Interviewer: The target is a eukaryotic NFACT RNA-binding domain-containing protein.

Target sequence: MVLYYTPADAATTGHVIYVGRDKVENEDLIKYGLEHDVWFHVDKLSSAHVYLRMRPGQTMDDITAEELRDCAQLVKANSIAGNKQNDLHVIYTPWGNLLKRGDMDVGQVSFKDESNALVRRVKVKTRDNEIVNRLNKTKVEAYPDLHAEREAFEESVRQAKKEAYRIEEAKRLEEERARKADIEARDYKHIMVDEKMKSNKEMAKKYESYEDAEDDFM

Starting minibinder: SIEEIYQVVLQLKYLKDMLRQARPYLEALKRGGGNGAPIEAAEEYIKEMEKFAKEAEKEIEKMAKEAQ

Structure prediction before any mutation:
């Protein structure tokens, strides 16, 4: 079961928040995330795994201030210890930066790249009940086939690459045909001018030769 | 560029798949007498995804036309 929440600006962004209910569901979400998902978690404490699912090609720089507040408040509210603490830090990182090894406990993750560029932090001073209550009113329980969703995304990536190549190749070929046609048109003009000049010279030689022959006889 | 074409095509294919999966689920919630607020939130999400899909289709048509 996956819990879905609607961020404040979803009508503008088309983004959605999703959360695993327990450690077992969190394992599936870690396994079957998408490249445009961003993972949120309370720093140094146990909490829910909250994901912001954006659109393909977007990154953490595309997270709006409203969405950052929504995700941070939601993850704080879903941490037994964290919900009680003021000045709590929430970390966030792309789904693809999560590292899950076979020797890790259920629900445990680390990061492939621990740099501040990829593992970011935001401070939550206090729980904002207006945000948390608004998000809870949007909550939808669903039972997605996570594996099938990941496979569908991977197929979309393959098909998009193929179509993009086809469109770009068609453009390249059309530009080459136009260039060849321009070159041939220039060459044809030169040939036509040369043939006209040769023909005029040949006619002049004919008249010259014909006049010379008449003079010889007459 | 090829990267720009790829991103727009990928967004369209992704949105169509998301909409294909989400619509039957929303209709099942409506038939089951689900809560108004979650249904309204899901409808708004689907409407926005449809808007993005239409925009992506227009952009792809423009790019394909320029390649002709």
């Amino acid at each position: 079961m996956v819990l879905y929440y609607t961020p404040a600006d979803a009508a503008t962004t088309g983004h959605v928040i999703y959360v695993g209910r327990d450690k077992v569901e969190n394992e599936d979400l870690i396994k079957y995330g998408l490249e445009h998902d961003v993972w949120f978690h309370v720093d140094k404490l146990s909490s829910a795994h909250v994901y912001l699912r954006m659109r393909p090609g977007q990154t953490m720089d595309d997270i709006t201030a409203e969405e950052l507040r929504d995700c941070a408040q939601l993850v704080k509210a879903n941490s037994i210890a964290g919900n009680k603490q003021n000045d709590l830090h929430v970390i966030y990182t792309p789904w693809g930066n999560l590292l899950k090894r076979g020797d890790m406990d259920v629900g445990q993750v680390s990061f492939k790249d621990e740099s501040n560029a990829l593992v970011r932090r935001v401070k939550v001073k206090t729980r904002d009940n207006e945000i948390v209550n608004r998000l809870n009113k949007t909550k939808v329980e669903a039972y997605p086939d996570l594996h099938a969703e990941r496979e569908a995304f991977e197929e979309s990536v393959r098909q998009a690459k193929k179509e993009a190549y086809r469109i770009e190749e068609a453009k390249r070929l059309e530009e080459e045909r136009a260039r060849k046609a321009d070159i041939e048109a220039r060459d044809y003009k030169h040939i036509m001018v040369d043939e006209k000049m040769k023909s005029n010279k040949e006619m002049a030689k004919k008249y010259e030769s014909y006049e010379d022959a008449e003079d010889d006889f007459m | 560029s090829i990267e720009e074409i790829y991103q727009v095509v990928l967004q369209l294919k992704y949105l169509k798949d998301m909409l294909r999966q989400a619509r039957p689920y929303l209709e099942a919630l409506k038939r089951g007498g689900g809560n108004g607020a979650p249904i309204e939130a899901a409808e708004e999400y689907i409407k926005e995804m449809e808007k993005f899909a239409k925009e992506a289709e227009k952009e792809i048509e423009k790019m394909a036309k320029e390649a002709q």

Designer: All structures and binding effects here are computed estimates, which only experiments could confirm.

Interviewer: Binder Gln7 grazes target Pro56 and Gly57, while Leu10 rests against target Pro56, Phe153, Ser156, Val157 and Ala160. How would binding shift with Q7M/L10G?

Designer: It would probably weaken sharply, and no reliable complex emerges. Glycine removes a hydrophobic anchor and can loosen a helix, though Q7M may contribute.

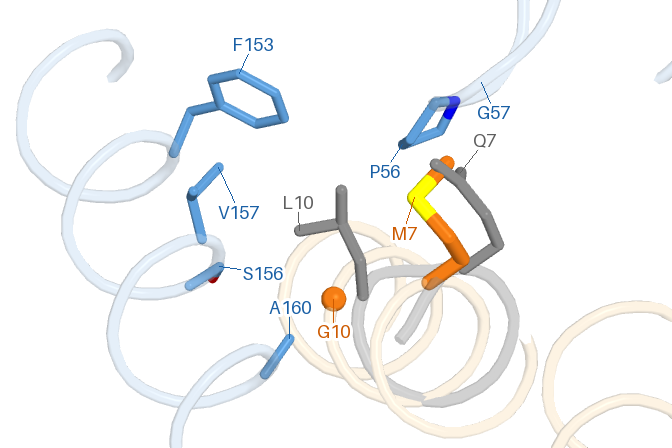
Q7M/L10G laid onto the earlier pose near target Pro56 and Phe153, with old side chains gray, new ones orange and target residues blue. These views use one predicted model apiece and draw its polar contacts as dashes; the text goes by what most predictions agree on, which may be fewer bonds.

Interviewer: Take L10F/F52L/Q68P. Besides Leu10, it replaces Phe52, lying against target Thr13, Gly14 and Arg55, and Gln68, brushing target Glu174. Does it retain, exceed or fall short of the starting binding?

Designer: It falls far short in the prediction, without a dependable placement. Phenylalanine may crowd Leu10's site, but the substitutions can't be separated.

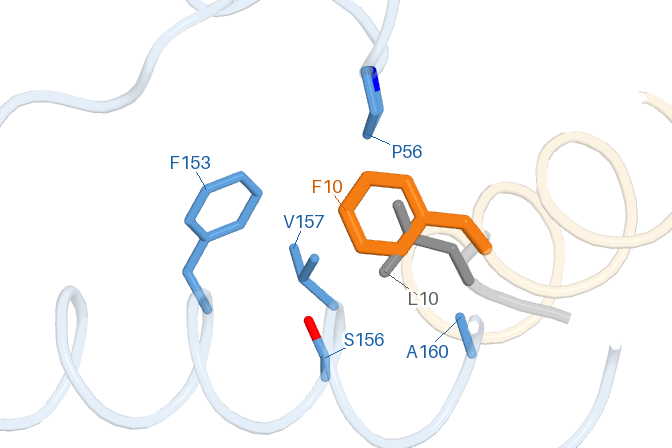
L10F beside target Pro56, Phe153 and Val157.

Interviewer: Binder Tyr14 contacts target Leu34, His36, Pro56 and Phe153, and hydrogen-bonds to His36. Does Y14G make a better binder?

Designer: No, a much worse one is predicted, with no trustworthy binding arrangement. This substitution stands alone, so the ring's packing and polar bond probably matter, as may helix stability.

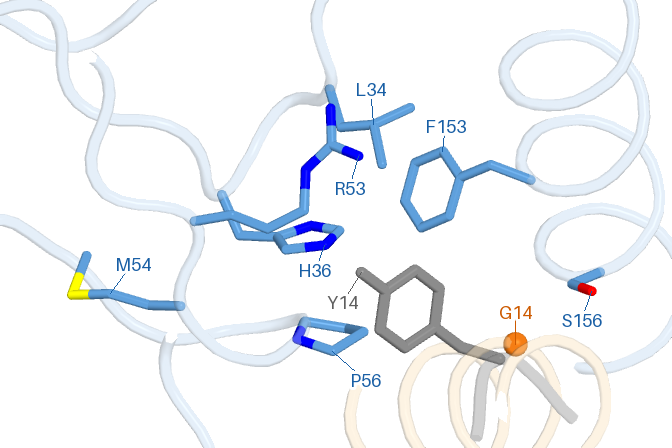
Y14G laid onto the earlier pose near target His36, Pro56 and Phe153.

Interviewer: Binder Tyr45 covers target Gly14, His15 and Val16, and Met49 meets that same glycine. If I introduce Y45E/M49Q, does binding go down?

Designer: Yes, predicted binding drops steeply, and the docking becomes uncertain. Adding a charge and an amide together may leave that patch poorly covered.

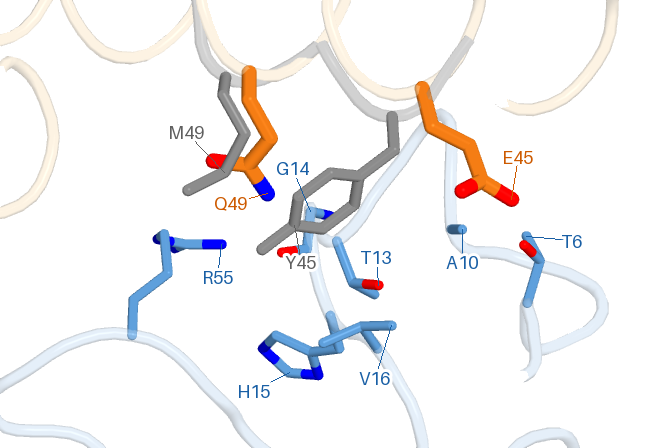
Y45E/M49Q laid onto the earlier pose near target Gly14, His15 and Val16.

Interviewer: Does Y14V/Y45S, replacing both those tyrosines, raise, lower or preserve binding?

Designer: It lowers predicted binding. Val14 keeps target Pro56 and Phe153 but misses His36, while Ser45 bonds to the target's Ala10 backbone. Binder Asp17 and Tyr25 also lose hydrogen bonds. Valine's short reach is a plausible cause, though not isolated.

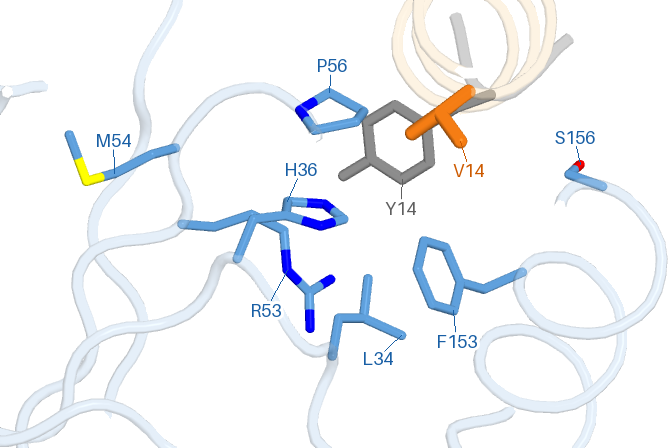
Y14V near target His36, Pro56 and Phe153.

Interviewer: Binder Ile2 leans on target Ala164, Tyr165 and Glu168. Tyr25 touches target Val140 and Ala142 and bonds to the Glu141 backbone. What would I2F/Y25R do?

Designer: Binding would probably strengthen greatly, and this becomes the template. Phe2 lies against target Lys161, Ala164 and Tyr165, and Arg25 against target Tyr4 and Val140. Binder Gln11 and Tyr14 gain hydrogen bonds to the target backbone at Pro56 and Met54, respectively. The binder may seat better overall, with either substitution responsible.

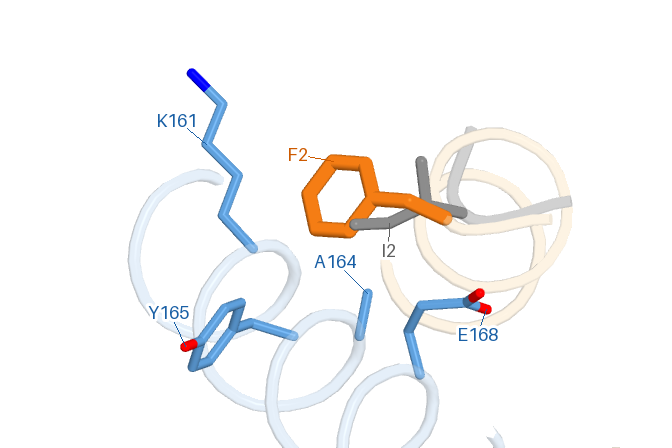
I2F among target Lys161, Ala164, Tyr165 and Glu168.

Interviewer: Y14M/D17G/R25E replaces Tyr14, that new arginine, and Asp17, which hydrogen-bonds to target Ser156. Does it match the template?

Designer: It's predicted to fall far short. Met14 holds only target Pro56 and Phe153, while Gly17 and Glu25 make no lasting contact. Like valine, methionine cannot supply tyrosine's hydroxyl, one likely loss among several.

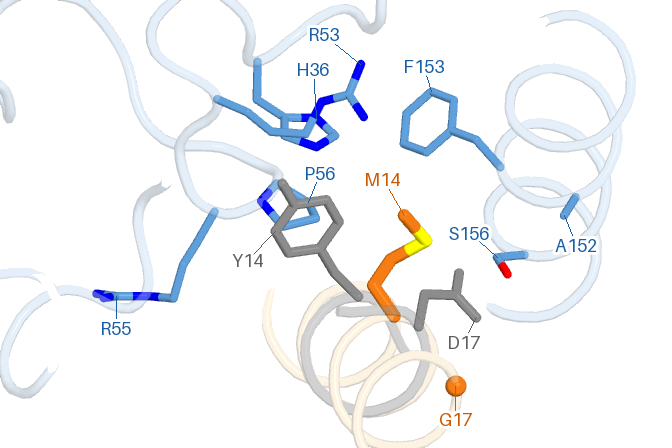
Y14M/D17G near target His36, Pro56, Phe153 and Ser156.

Interviewer: Binder Ile5 meets target Ala164, Ile167 and Glu168, and Ala67 meets target Ala170 and Lys171. Does changing both along with Leu10, as I5M/L10F/A67I, improve the binder?

Designer: No, it looks far worse computationally, with no convincing complex. L10F is again a suspect, but again has company.

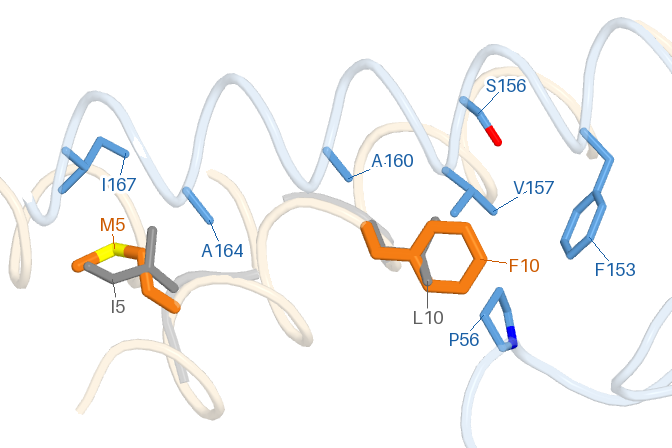
L10F and I5M along target Phe153, Val157, Ala164 and Ile167.

Interviewer: Binder Pro38 sits against target Lys137 and Thr138. With P38R, does binding go down?

Designer: Yes, it's expected to drop. Arg38 bonds to the target's Lys139 backbone, but the backbone bonds made by binder Gln11 and Tyr14 disappear. Proline's compact ring may help position the second helix.

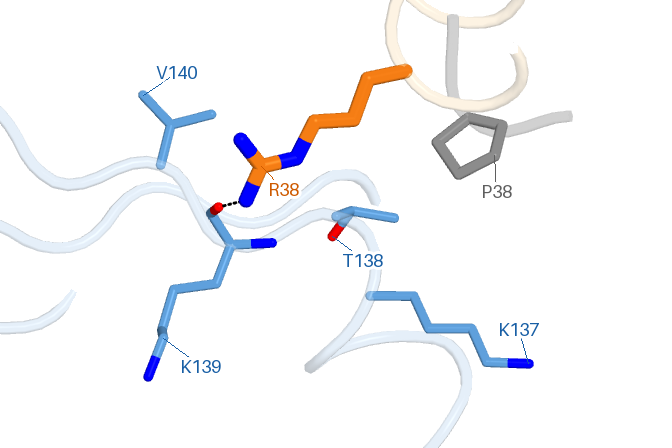
P38R beside target Lys137, Thr138 and Lys139.

Interviewer: Binder Lys13 runs along target Ser156, Gln159 and Ala160 and forms a salt bridge with Glu163. Does K13R raise, lower or preserve binding?

Designer: It preserves predicted binding, and the template stays. Arg13 keeps the packing without the salt bridge, suggesting that the charge pair adds little.

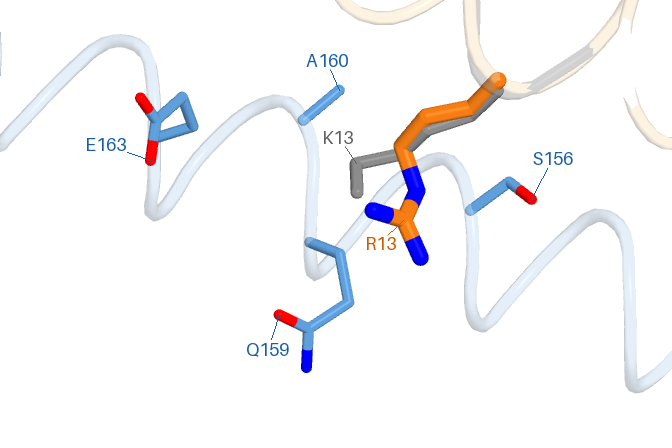
K13R near target Ser156, Gln159, Ala160 and Glu163.

Interviewer: Binder Glu44 touches target Ala11. How would binding shift with E44D?

Designer: It would probably not shift, so we keep glutamate. The shorter aspartate only skims that alanine, a contact that seems minor.

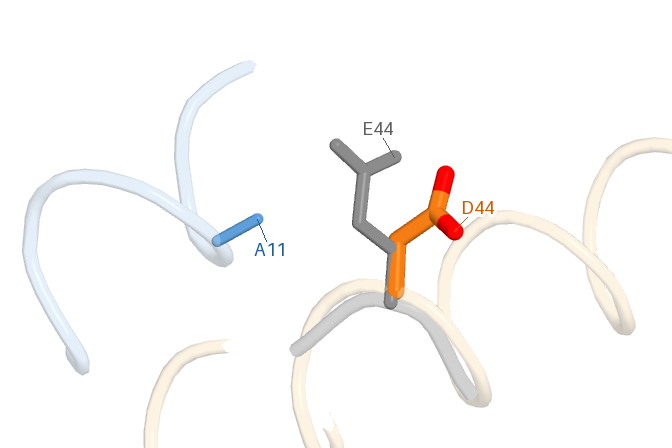
E44D next to target Ala11.

Interviewer: In the template, Glu48 hardly reaches target Ala11. How does the E48T mutant compare?

Designer: It exceeds the template's predicted binding and takes its place. Thr48 settles onto target Ala11, and binder Phe52 gains target Thr13 and Arg55, although some contacts elsewhere fade. A small, uncharged side chain probably fits this nonpolar spot better.

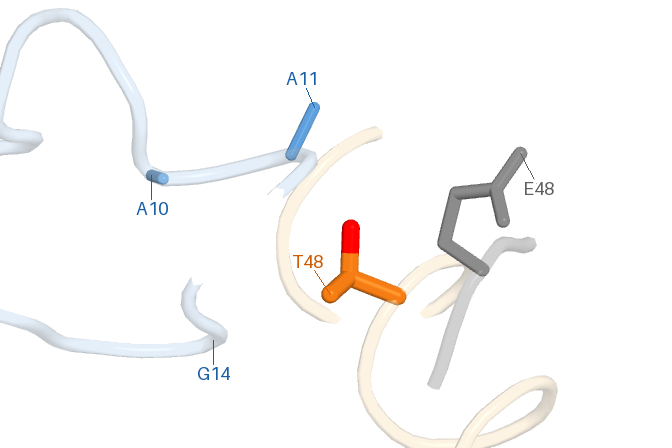
E48T near target Ala10, Ala11 and Gly14.

Interviewer: Binder Gly32 has no consistent contact with the target. Does G32R make a better binder?

Designer: No, it's predicted to be no different, and isn't kept. The arginine finds no stable partner either.

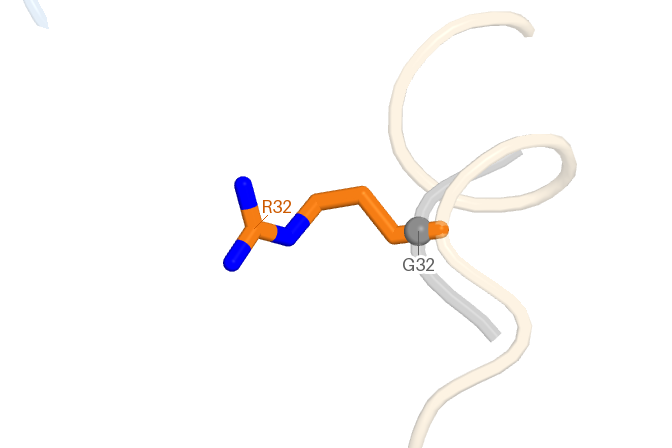
G32R, with no target residue close enough to draw.

Interviewer: Binder Tyr6 lies over target Ala160 and Lys161. If I introduce Y6F, does binding go down?

Designer: No, it holds steady in the model, and tyrosine stays. Phe6 keeps both contacts and adds target Val157, so the hydroxyl appears dispensable.

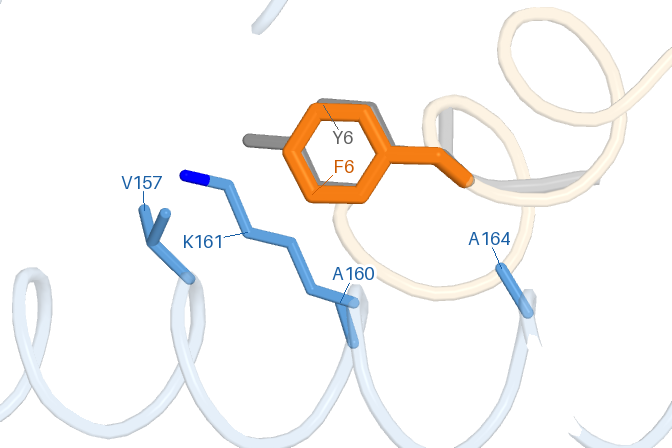
Y6F against target Val157, Ala160 and Lys161.

Interviewer: By now, binder Tyr45 only brushes target Gly14 and Val16. What does Y45N do to binding?

Designer: It preserves it, by prediction, leaving the template unchanged. Asn45 makes no persistent contact, so the ring apparently contributes little in this template.

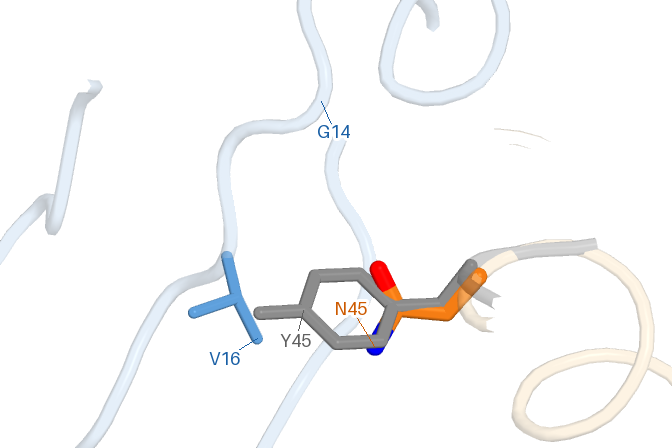
Y45N near target Gly14 and Val16.

Interviewer: Y6W/L10F/A37D changes Tyr6, Leu10 and Ala37, which touches target Lys137. How would binding shift?

Designer: It would likely weaken a great deal. All the new residues keep their predecessors' partners, so those contacts don't explain it. Binder Tyr14 does lose its bond to the target's Met54 backbone. Bulkier rings might push the helix outward.

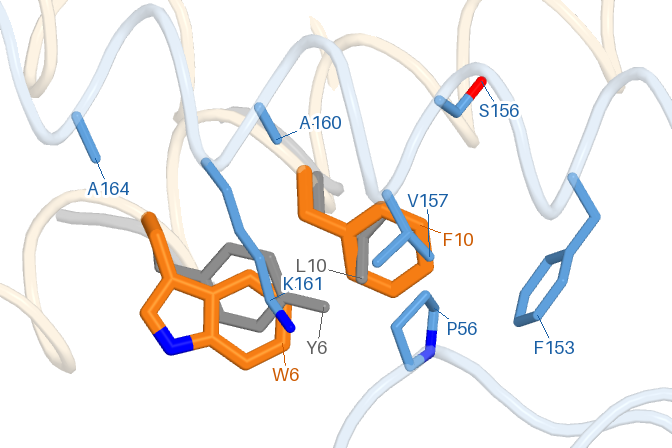
L10F and Y6W along target Pro56, Phe153, Val157 and Lys161.

Interviewer: In L19I/G32R/Y45N, neither Leu19 nor Gly32 starts in steady contact, and Tyr45 just grazes target Gly14 and Val16. Does this mutant retain, exceed or fall short of the template's binding?

Designer: It's predicted to exceed it, and becomes the template. Arg32 now bonds to the target's Lys139 backbone. Asn45 bonds to the target's His15 backbone and touches its Ala10 and Gly14. Ile19 stays off the interface. G32R and Y45N were each neutral alone, so the gain may come from the combination, or from Ile19 adjusting how the helices pack.

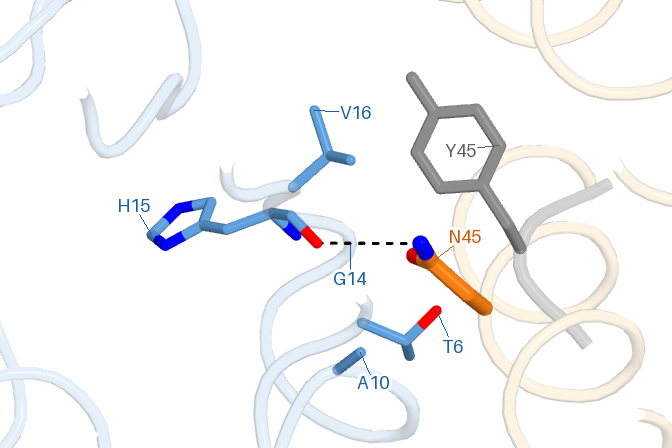
Y45N beside target Ala10, Gly14 and His15.

Interviewer: Which design is best overall?

Designer: That one, carrying I2F/L19I/Y25R/G32R/Y45N/E48T. Its modelled interface is confident, and its predicted binding is far better than the start's.

Final sequence: SFEEIYQVVLQLKYLKDMIRQARPRLEALKRRGGNGAPIEAAEENIKTMEKFAKEAEKEIEKMAKEAQ

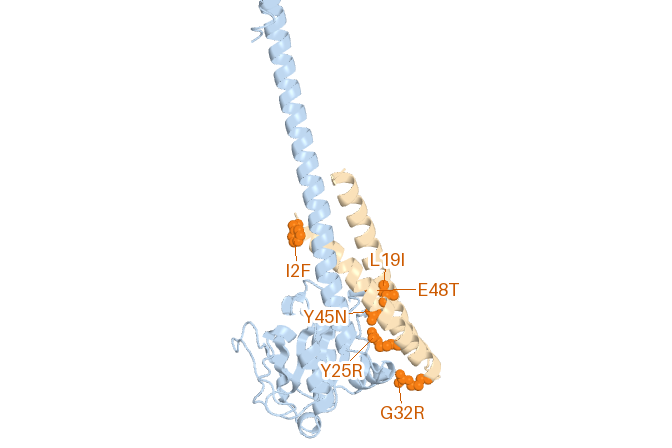
The final complex, with the target pale blue, the binder pale orange and side chains that differ from the start as orange spheres.

Interviewer: What does this target want from a binder?

Designer: The predictions favor nonpolar side chains at binder positions 2, 5, 6, 9 and 10, following the target helix from Val157 to Ile167. Either tyrosine or phenylalanine serves at 6, and lysine or arginine at 13. The clearest requirement is binder Tyr14, with its ring against target Pro56 and Phe153 and hydrogen bonds to target His36 and the Met54 backbone.

They also favor Phe2 and Arg25 as a pair, Pro38 beside target Thr138, and a small, uncharged Thr48 against target Ala11. Binder Arg32 and Asn45 offer hydrogen bonds to the target backbone, but help only in the combination with Ile19.

Avoid removing the ring at 14, putting arginine at 38, or pairing Glu45 with Gln49. Keep leucine at 10: every mutant with glycine or phenylalanine there is predicted to bind far worse, although each carries other substitutions too.